# A nanobody against peptidyl-tRNA hydrolase

The target was peptidyl-tRNA hydrolase from Mesangiospermae: KQTTGRKLRTMLSLLPLRLSSPVASTLPGAAYLLPGLTRIPILRTPPRASMSAAASTPDAAPSPAAAAPAAVGEEARKEAEDVVVQYVVLRRDLADAWPLGSVVAQGCHAAVAAVWAHRDHPDTAAYCAPGNLDSMHKVTLEVKGETQLKNLAEKLEAAGVRYKLWIEQPENIPTCIATAPCPKSQVASFFRKLKLCK

The starting nanobody, numbered sequentially like the target, was: QVQLQESGGGLVQAGGSLRLSCAASGTISNIIIEGWYRQAPGKEREFVAAINTGGSTYYADSVKGRFTISRDNAKNTVYLQMNSLKPEDTAVYYCAVYKVDSVTGLLHLYWGQGTQVTVSS

The predicted pose of the binder on its target:
Amino acid sequence: KQTTGRKLRTMLSLLPLRLSSPVASTLPGAAYLLPGLTRIPILRTPPRASMSAAASTPDAAPSPAAAAPAAVGEEARKEAEDVVVQYVVLRRDLADAWPLGSVVAQGCHAAVAAVWAHRDHPDTAAYCAPGNLDSMHKVTLEVKGETQLKNLAEKLEAAGVRYKLWIEQPENIPTCIATAPCPKSQVASFFRKLKLCK
Amino acid sequence: QVQLQESGGGLVQAGGSLRLSCAASGTISNIIIEGWYRQAPGKEREFVAAINTGGSTYYADSVKGRFTISRDNAKNTVYLQMNSLKPEDTAVYYCAVYKVDSVTGLLHLYWGQGTQVTVSS
């Protein structure tokens, strides 16, 4: 008599551990929810000098001139606004071979883990705040397969980008990358050549 | 859209204190989080402290216990009280605001012009 009607993966030897910690993780940025609190993510921004020649990046629209003197105002305006998004990168080979629901789950796993692991960063707190819950913009991209996904993860790691590489168990294979929510301009160079996942 | 003006920077001896202010004006609706970042010469801009509309605060590990962020809602101004300053705190400090744009619905991060803080040893 099967006492669990739930799907048990092939892990009959695993303990059915339940986490019943009701930590109020539903409130991004709440003062009493500071797991990983001492972690300071290095905010990757372009050097000011390297941006002074351009009014915008490919991902940002140029703004009208402000009141400030020319050079300072242009650099400040270029850095003055950015869109906070979450990138999700799937594998095309898995998207072609796995059931749709399994592929969707990989994106969900990576995206939720990236948010939770970095919930103390203000980018993530703002992205998850009540005022943004009806938007939560994502850019969903693809790479060909495992090698390209691992290469992307190595680049993100070396650059200090906050992200999660999802490793699906029990197969122990990387399936998806999600960045933590971040200003688009800070990470656009890593994603510019990638195709939208369709 | 939103305009941010920092003030309060300057030169101070190690162990001293400064209080930075950031006054927000223009389109200030839909602000989610306000805060401070800093950039030392040759280094990348890094998070310092932030406060959300509900009053919850976030601090970088390197400043916890020494810096305090607060907000005066009546003045639309966020303050950073910096105590026990160290030479390592020398940087340009930038006010930052996370705000949902009412036209596009997108979450934006806006920056001020920056104010220099120099801590002499």

All structures and binding effects described here were computed, not measured.

## CDR3 along the target strand, and the CDR2 edge

With L106→I, the binder's predicted engagement was impaired relative to the starting design, our first reference. Isoleucine still lay against target V83 and H137, but the pose shifted. Branching closer to the backbone may have suited this spot less well, though the contacts alone did not explain the loss.

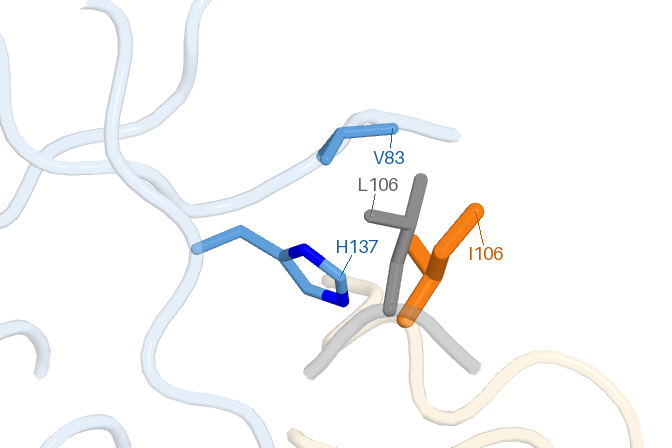
L106→I, with the old side chain gray, the new one orange, and target V83 and H137 blue. These views use one predicted model apiece and draw its polar contacts as dashes; the text counts only contacts that most of the models share.

The computed effect of Y59→D with L107→M was a reduction in binding. Binder position 59 made no steady contact either way. Methionine kept the backbone hydrogen bond to target V84 and the packing on V84, A126 and N132, but lost Y127. Leucine's forked tip perhaps filled that site better, although the aspartate could also have contributed.

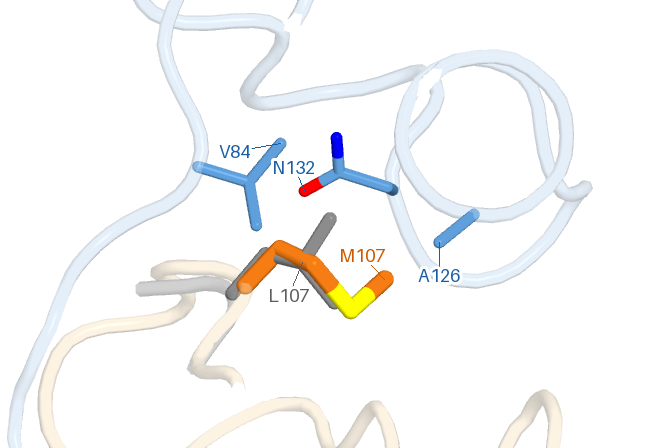
L107→M beside target V84, A126 and N132.

The S56→Q substitution was neutral for predicted affinity. Neither side chain at this CDR2 position held on to the target, and a lost contact between binder I33 and target P122 carried no evident cost.

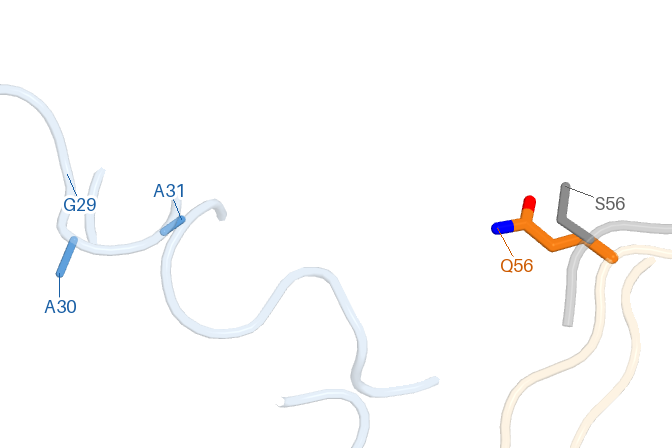
S56→Q with target G29, A30 and A31.

T104→D and H108→R in CDR3 sent modelled binding up, and this mutant became the reference. Histidine had only grazed target E81, D82 and V83, whereas arginine packed against E79 and V83 and hydrogen-bonded to the E79 backbone. Binder Y110 also reached target E79. A long cation plausibly suited this acidic stretch, while position 104 stayed out of steady contact, but the edits were not tested separately.

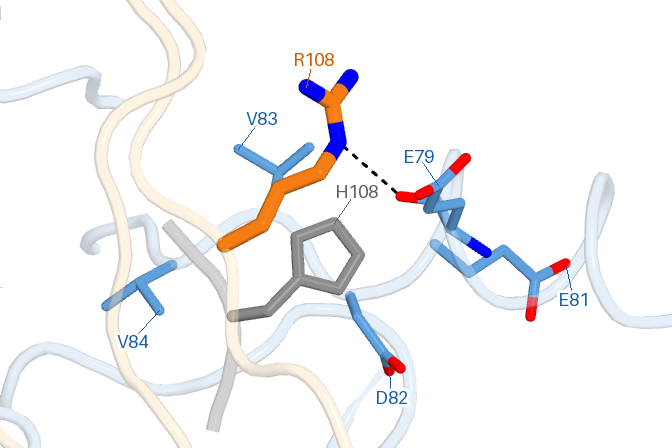
H108→R alongside target E79, E81, D82 and V83.

L109→R appeared inconsequential for predicted binding. Arginine retained leucine's backbone hydrogen bond with target D82 and its contact with P183, and added a salt bridge to D123. The cost of desolvating the charges may have cancelled that gain, and leucine stayed.

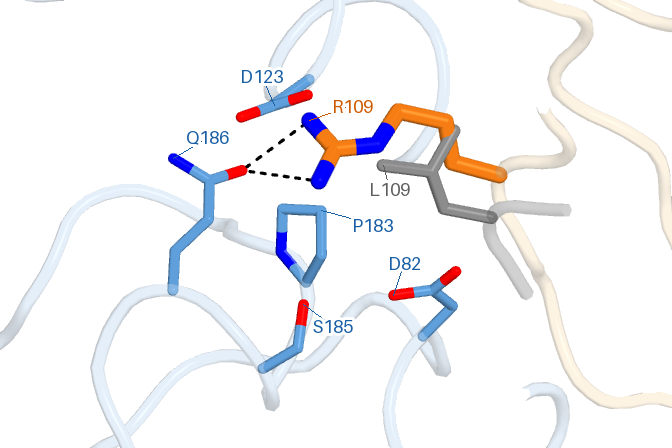
L109→R among target D82, D123 and P183.

## CDR1 and CDR2 around the target helix

Together, I32→V, N52→T, G54→E and Y58→L were expected to improve binding, and all four were carried forward. Binder V32 kept target A126 and A129 but gave up G131, while L58 kept target D120 but gave up A125. The new glutamate brushed target P130, and the threonine made no steady contact. As the pose shifted, binder V100 met target N132 and binder R108 met target A80, though binder I33 left target P122. The benefit may have come from this reseating, and no single edit could be credited.

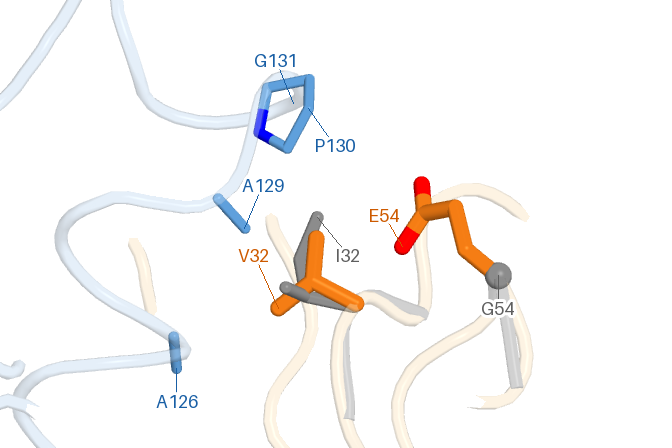
I32→V and G54→E with target A126, A129, P130 and G131.

When the binder took on S56→R and T57→S, its predicted engagement was preserved. Neither position had been in steady contact, and arginine now formed a salt bridge with target D120, while binder R108 lost its packing on target A80. Again an extra ion pair came without net gain, and the reference stood.

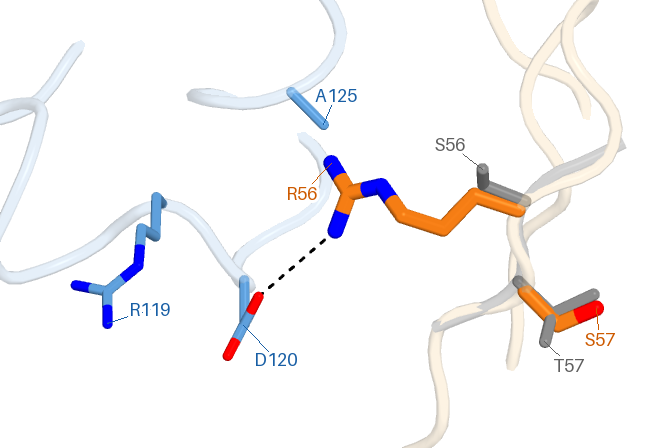
S56→R and T57→S near target R119, D120 and A125.

## CDR3 beside the target loops

Judged against the reference, the computed effect of I33→V, S56→T, L58→F and R108→Y was neutral. Tyrosine kept target V83 but lacked arginine's packing and backbone hydrogen bond at A80. Phenylalanine added target A125 to D120, valine kept isoleucine's partners, and threonine stayed free. Binder A50 and L109 also picked up target P122 and P183, respectively. Gains and losses may have balanced, and none of these edits was kept.

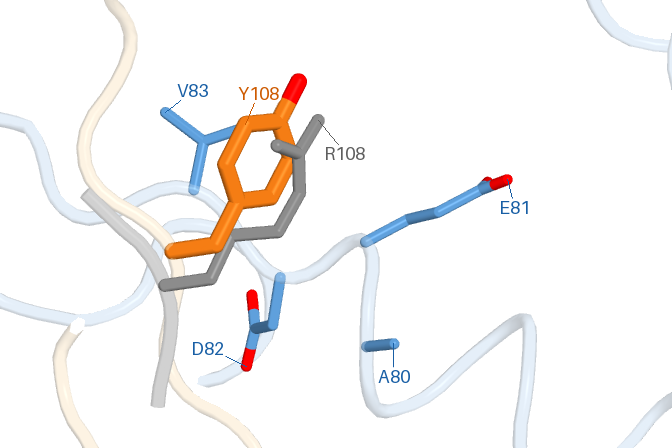
R108→Y beside target A80, E81, D82 and V83.

The R108→N substitution reduced predicted affinity. Short, neutral asparagine only skimmed target E81, D82 and V83, losing the hydrogen bond to A80 and the packing on A80 and V83. Together with the histidine and tyrosine mutants, this suggested that reaching V83 mattered, perhaps more than charge.

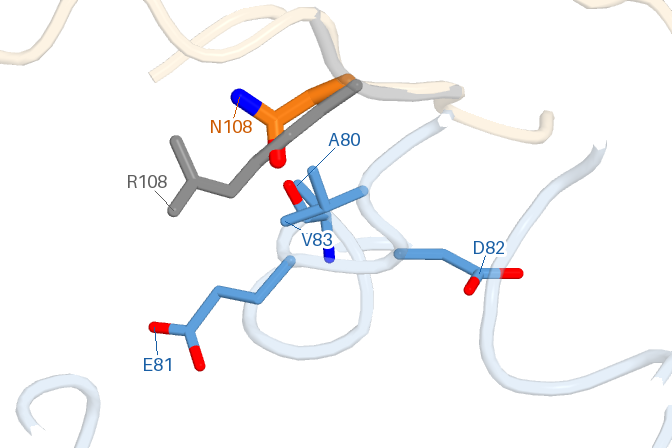
R108→N with target A80, E81, D82 and V83.

G105→R on the binder left modelled binding flat, so glycine remained. The hydrogen bond to target S135 came from the backbone and survived, while the new side chain found no steady partner. Added contacts of binder L58 with target P122 and binder W111 with target E79 made no evident difference.

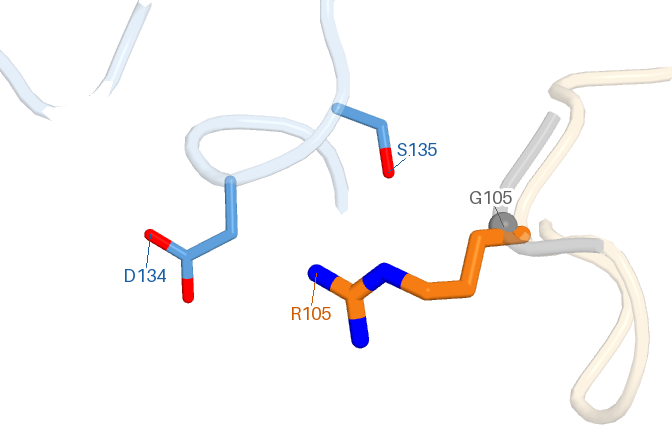
G105→R next to target D134 and S135.

## The surface around target P122

A50→E appeared severely detrimental to predicted binding. This CDR2 alanine had lightly touched target P122, and with glutamate the complex could not be placed reliably. I suspect a larger, charged group had too little room there, close to target D123, but there were no trustworthy contacts to check.

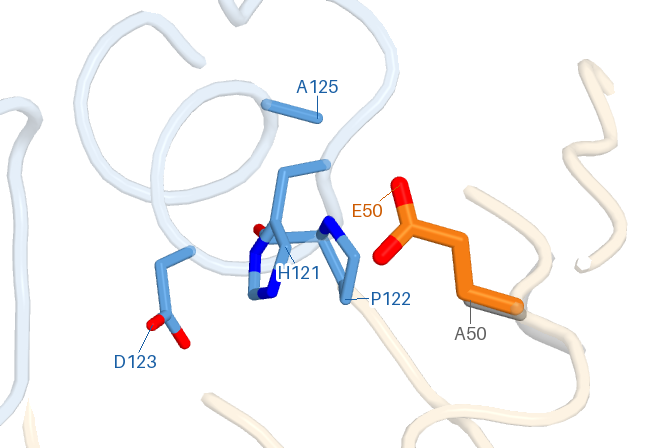
A50→E laid onto the earlier pose, with target H121, P122, D123 and A125.

I33→L was expected to improve binding and gave the next reference. This CDR1 side chain kept target A126 and exchanged A125 for P122, while binder R108 lost its packing on target A80. Moving the branch one carbon outward probably gave a better hydrophobic fit against the proline ring.

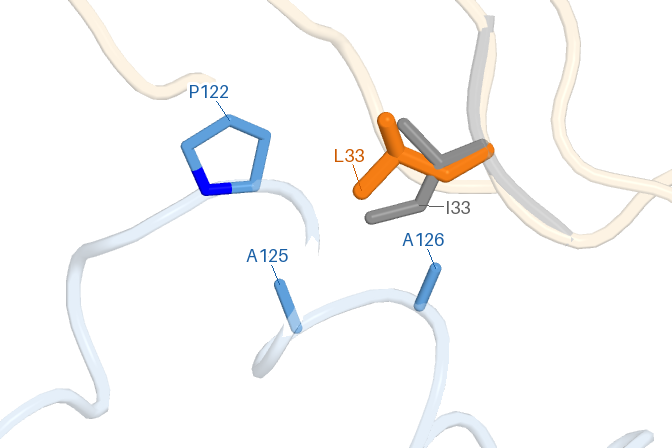
I33→L against target P122, A125 and A126.

With L58→V, the binder's engagement was predicted to suffer. The shorter side chain left target D120 and met target M51 in a shifted pose, and binder E54 came away from target P130. Tyrosine, leucine and phenylalanine had all reached D120, so valine probably lacked the length.

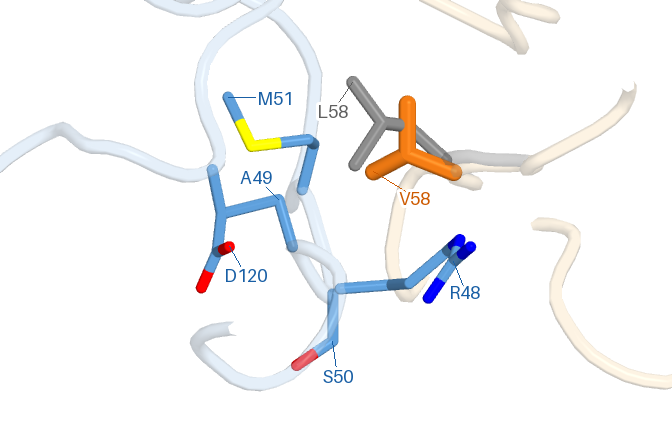
L58→V with target S50, M51 and D120.

The computed effect of L33→M, L58→G, Y98→N and G105→D was a large reduction in binding. Binder Y98, in CDR3, had packed against target V84, P122, D123 and A126 and hydrogen-bonded to D123; asparagine retained only A126. Glycine lost target D120, methionine kept leucine's partners, and binder D105 added a backbone hydrogen bond to target H137. Losing the aromatic ring was a likely cause, but it was not isolated.

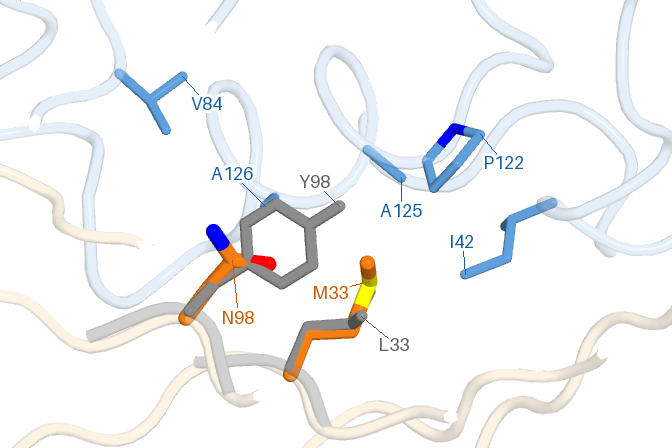
Y98→N and L33→M with target V84, P122, A125 and A126.

## Between the target strand and helix

The E34→T and L109→R substitutions were jointly neutral for predicted affinity and were not retained. Binder position 34 had no steady partner before or after. Arginine kept the backbone bond to target D82, gained P183 and this time formed its salt bridge with D82, again with no apparent benefit.

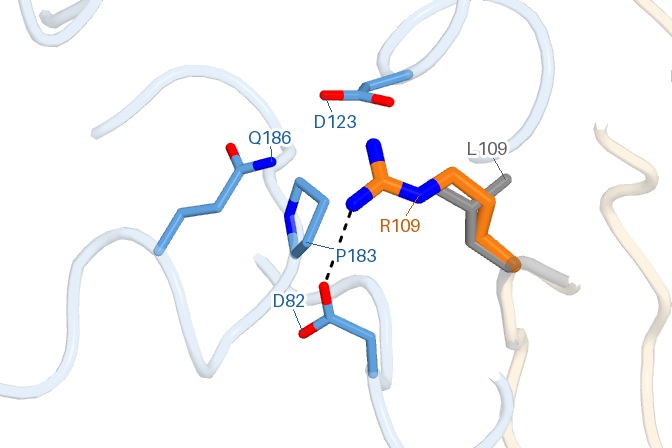
L109→R near target D82, D123, P183 and Q186.

V32→I with Y98→V sent modelled binding far below the reference, leaving no dependable pose. Isoleucine had been accommodated at binder position 32 in the starting design, so suspicion fell on the loss of tyrosine. Valine could hardly span target V84 and P122, and had no hydroxyl to offer D123.

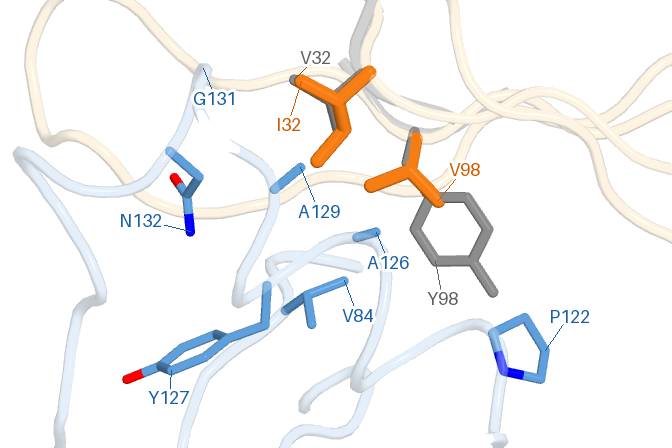
Y98→V and V32→I laid onto the earlier pose, with target V84, P122, A126 and G131.

The combination of V32→I, V100→A, L106→G and L109→V appeared strongly detrimental to computed binding. Alanine lost target N132, glycine only skimmed target V83 and H137, and binder V109 lacked the backbone hydrogen bond to target D82. Isoleucine traded target A129 for N132, and binder R108 regained its bond to the target E79 backbone. Trimming three CDR3 side chains at once probably removed too much support.

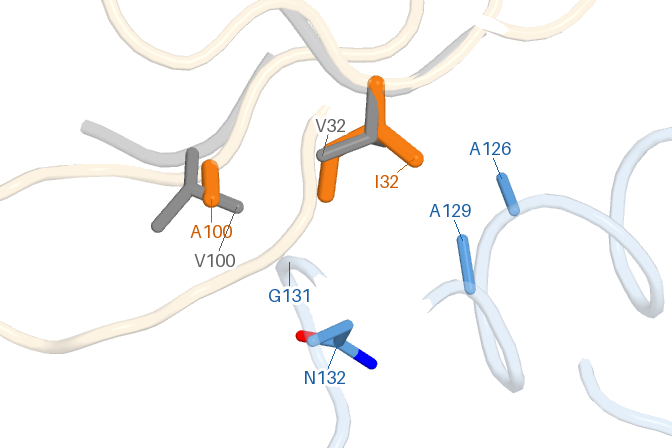
V32→I and V100→A with target A126, A129, G131 and N132.

E54→W with L107→I was expected to weaken binding greatly. Tryptophan added target A129 to P130, while isoleucine kept the backbone bond to target V84 but, like methionine earlier, lost Y127. Binder V32 left target G131, and binder L58 and L109 gained target P122 and P183, respectively. The repeated loss of Y127 pointed to leucine's shape, although the bulky tryptophan could have shared the blame.

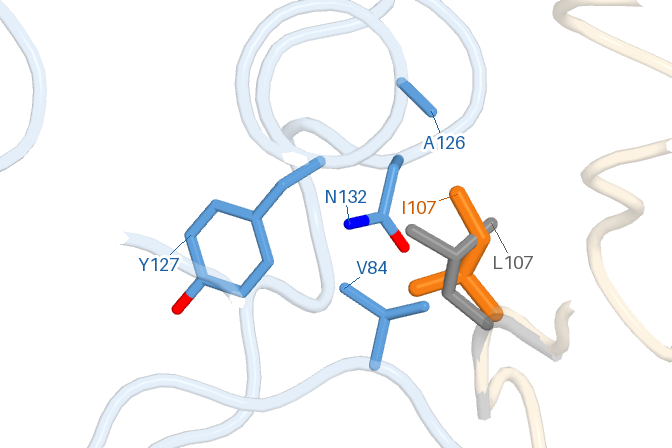
L107→I among target V84, A126, Y127 and N132.

## The whole interface

The best design carried I32→V, I33→L, N52→T, G54→E, Y58→L, T104→D and H108→R. It had a confidently modelled interface and was predicted to bind far better than the start: QVQLQESGGGLVQAGGSLRLSCAASGTISNIVLEGWYRQAPGKEREFVAAITTEGSTLYADSVKGRFTISRDNAKNTVYLQMNSLKPEDTAVYYCAVYKVDSVDGLLRLYWGQGTQVTVSS

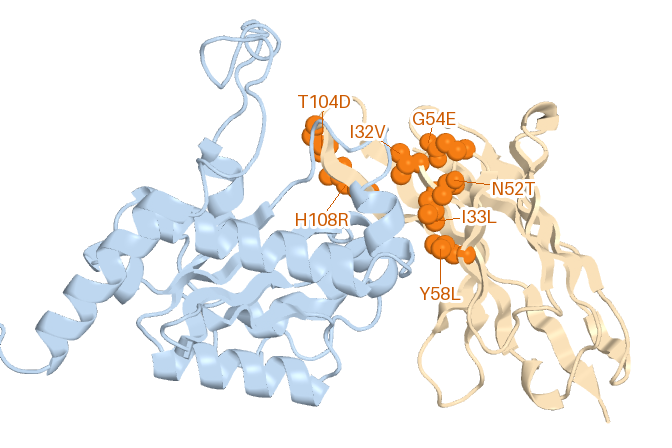
The final complex, with the target pale blue, the binder pale orange and the changed side chains as orange spheres.

The predictions favored a CDR3 whose backbone bonded to target D82, V84 and S135. Its side chains mattered too: tyrosine at binder 98 bridging strand and helix, leucine at 106 against target V83 and H137, leucine at 107 reaching target Y127, and a long residue such as arginine at 108 against target V83. Around the helix, they favored aliphatic residues at binder 32 and 33, especially leucine at 33, and enough length at 58 to reach target D120.

They disfavored glutamate at binder 50, β-branching at 58 or 106, and combinations that replaced Y98 or L107 or pared down CDR3. Mutants with extra salt bridges from binder 56 or 109 gained nothing, so close-fitting packing seemed to count for more than added charge pairs.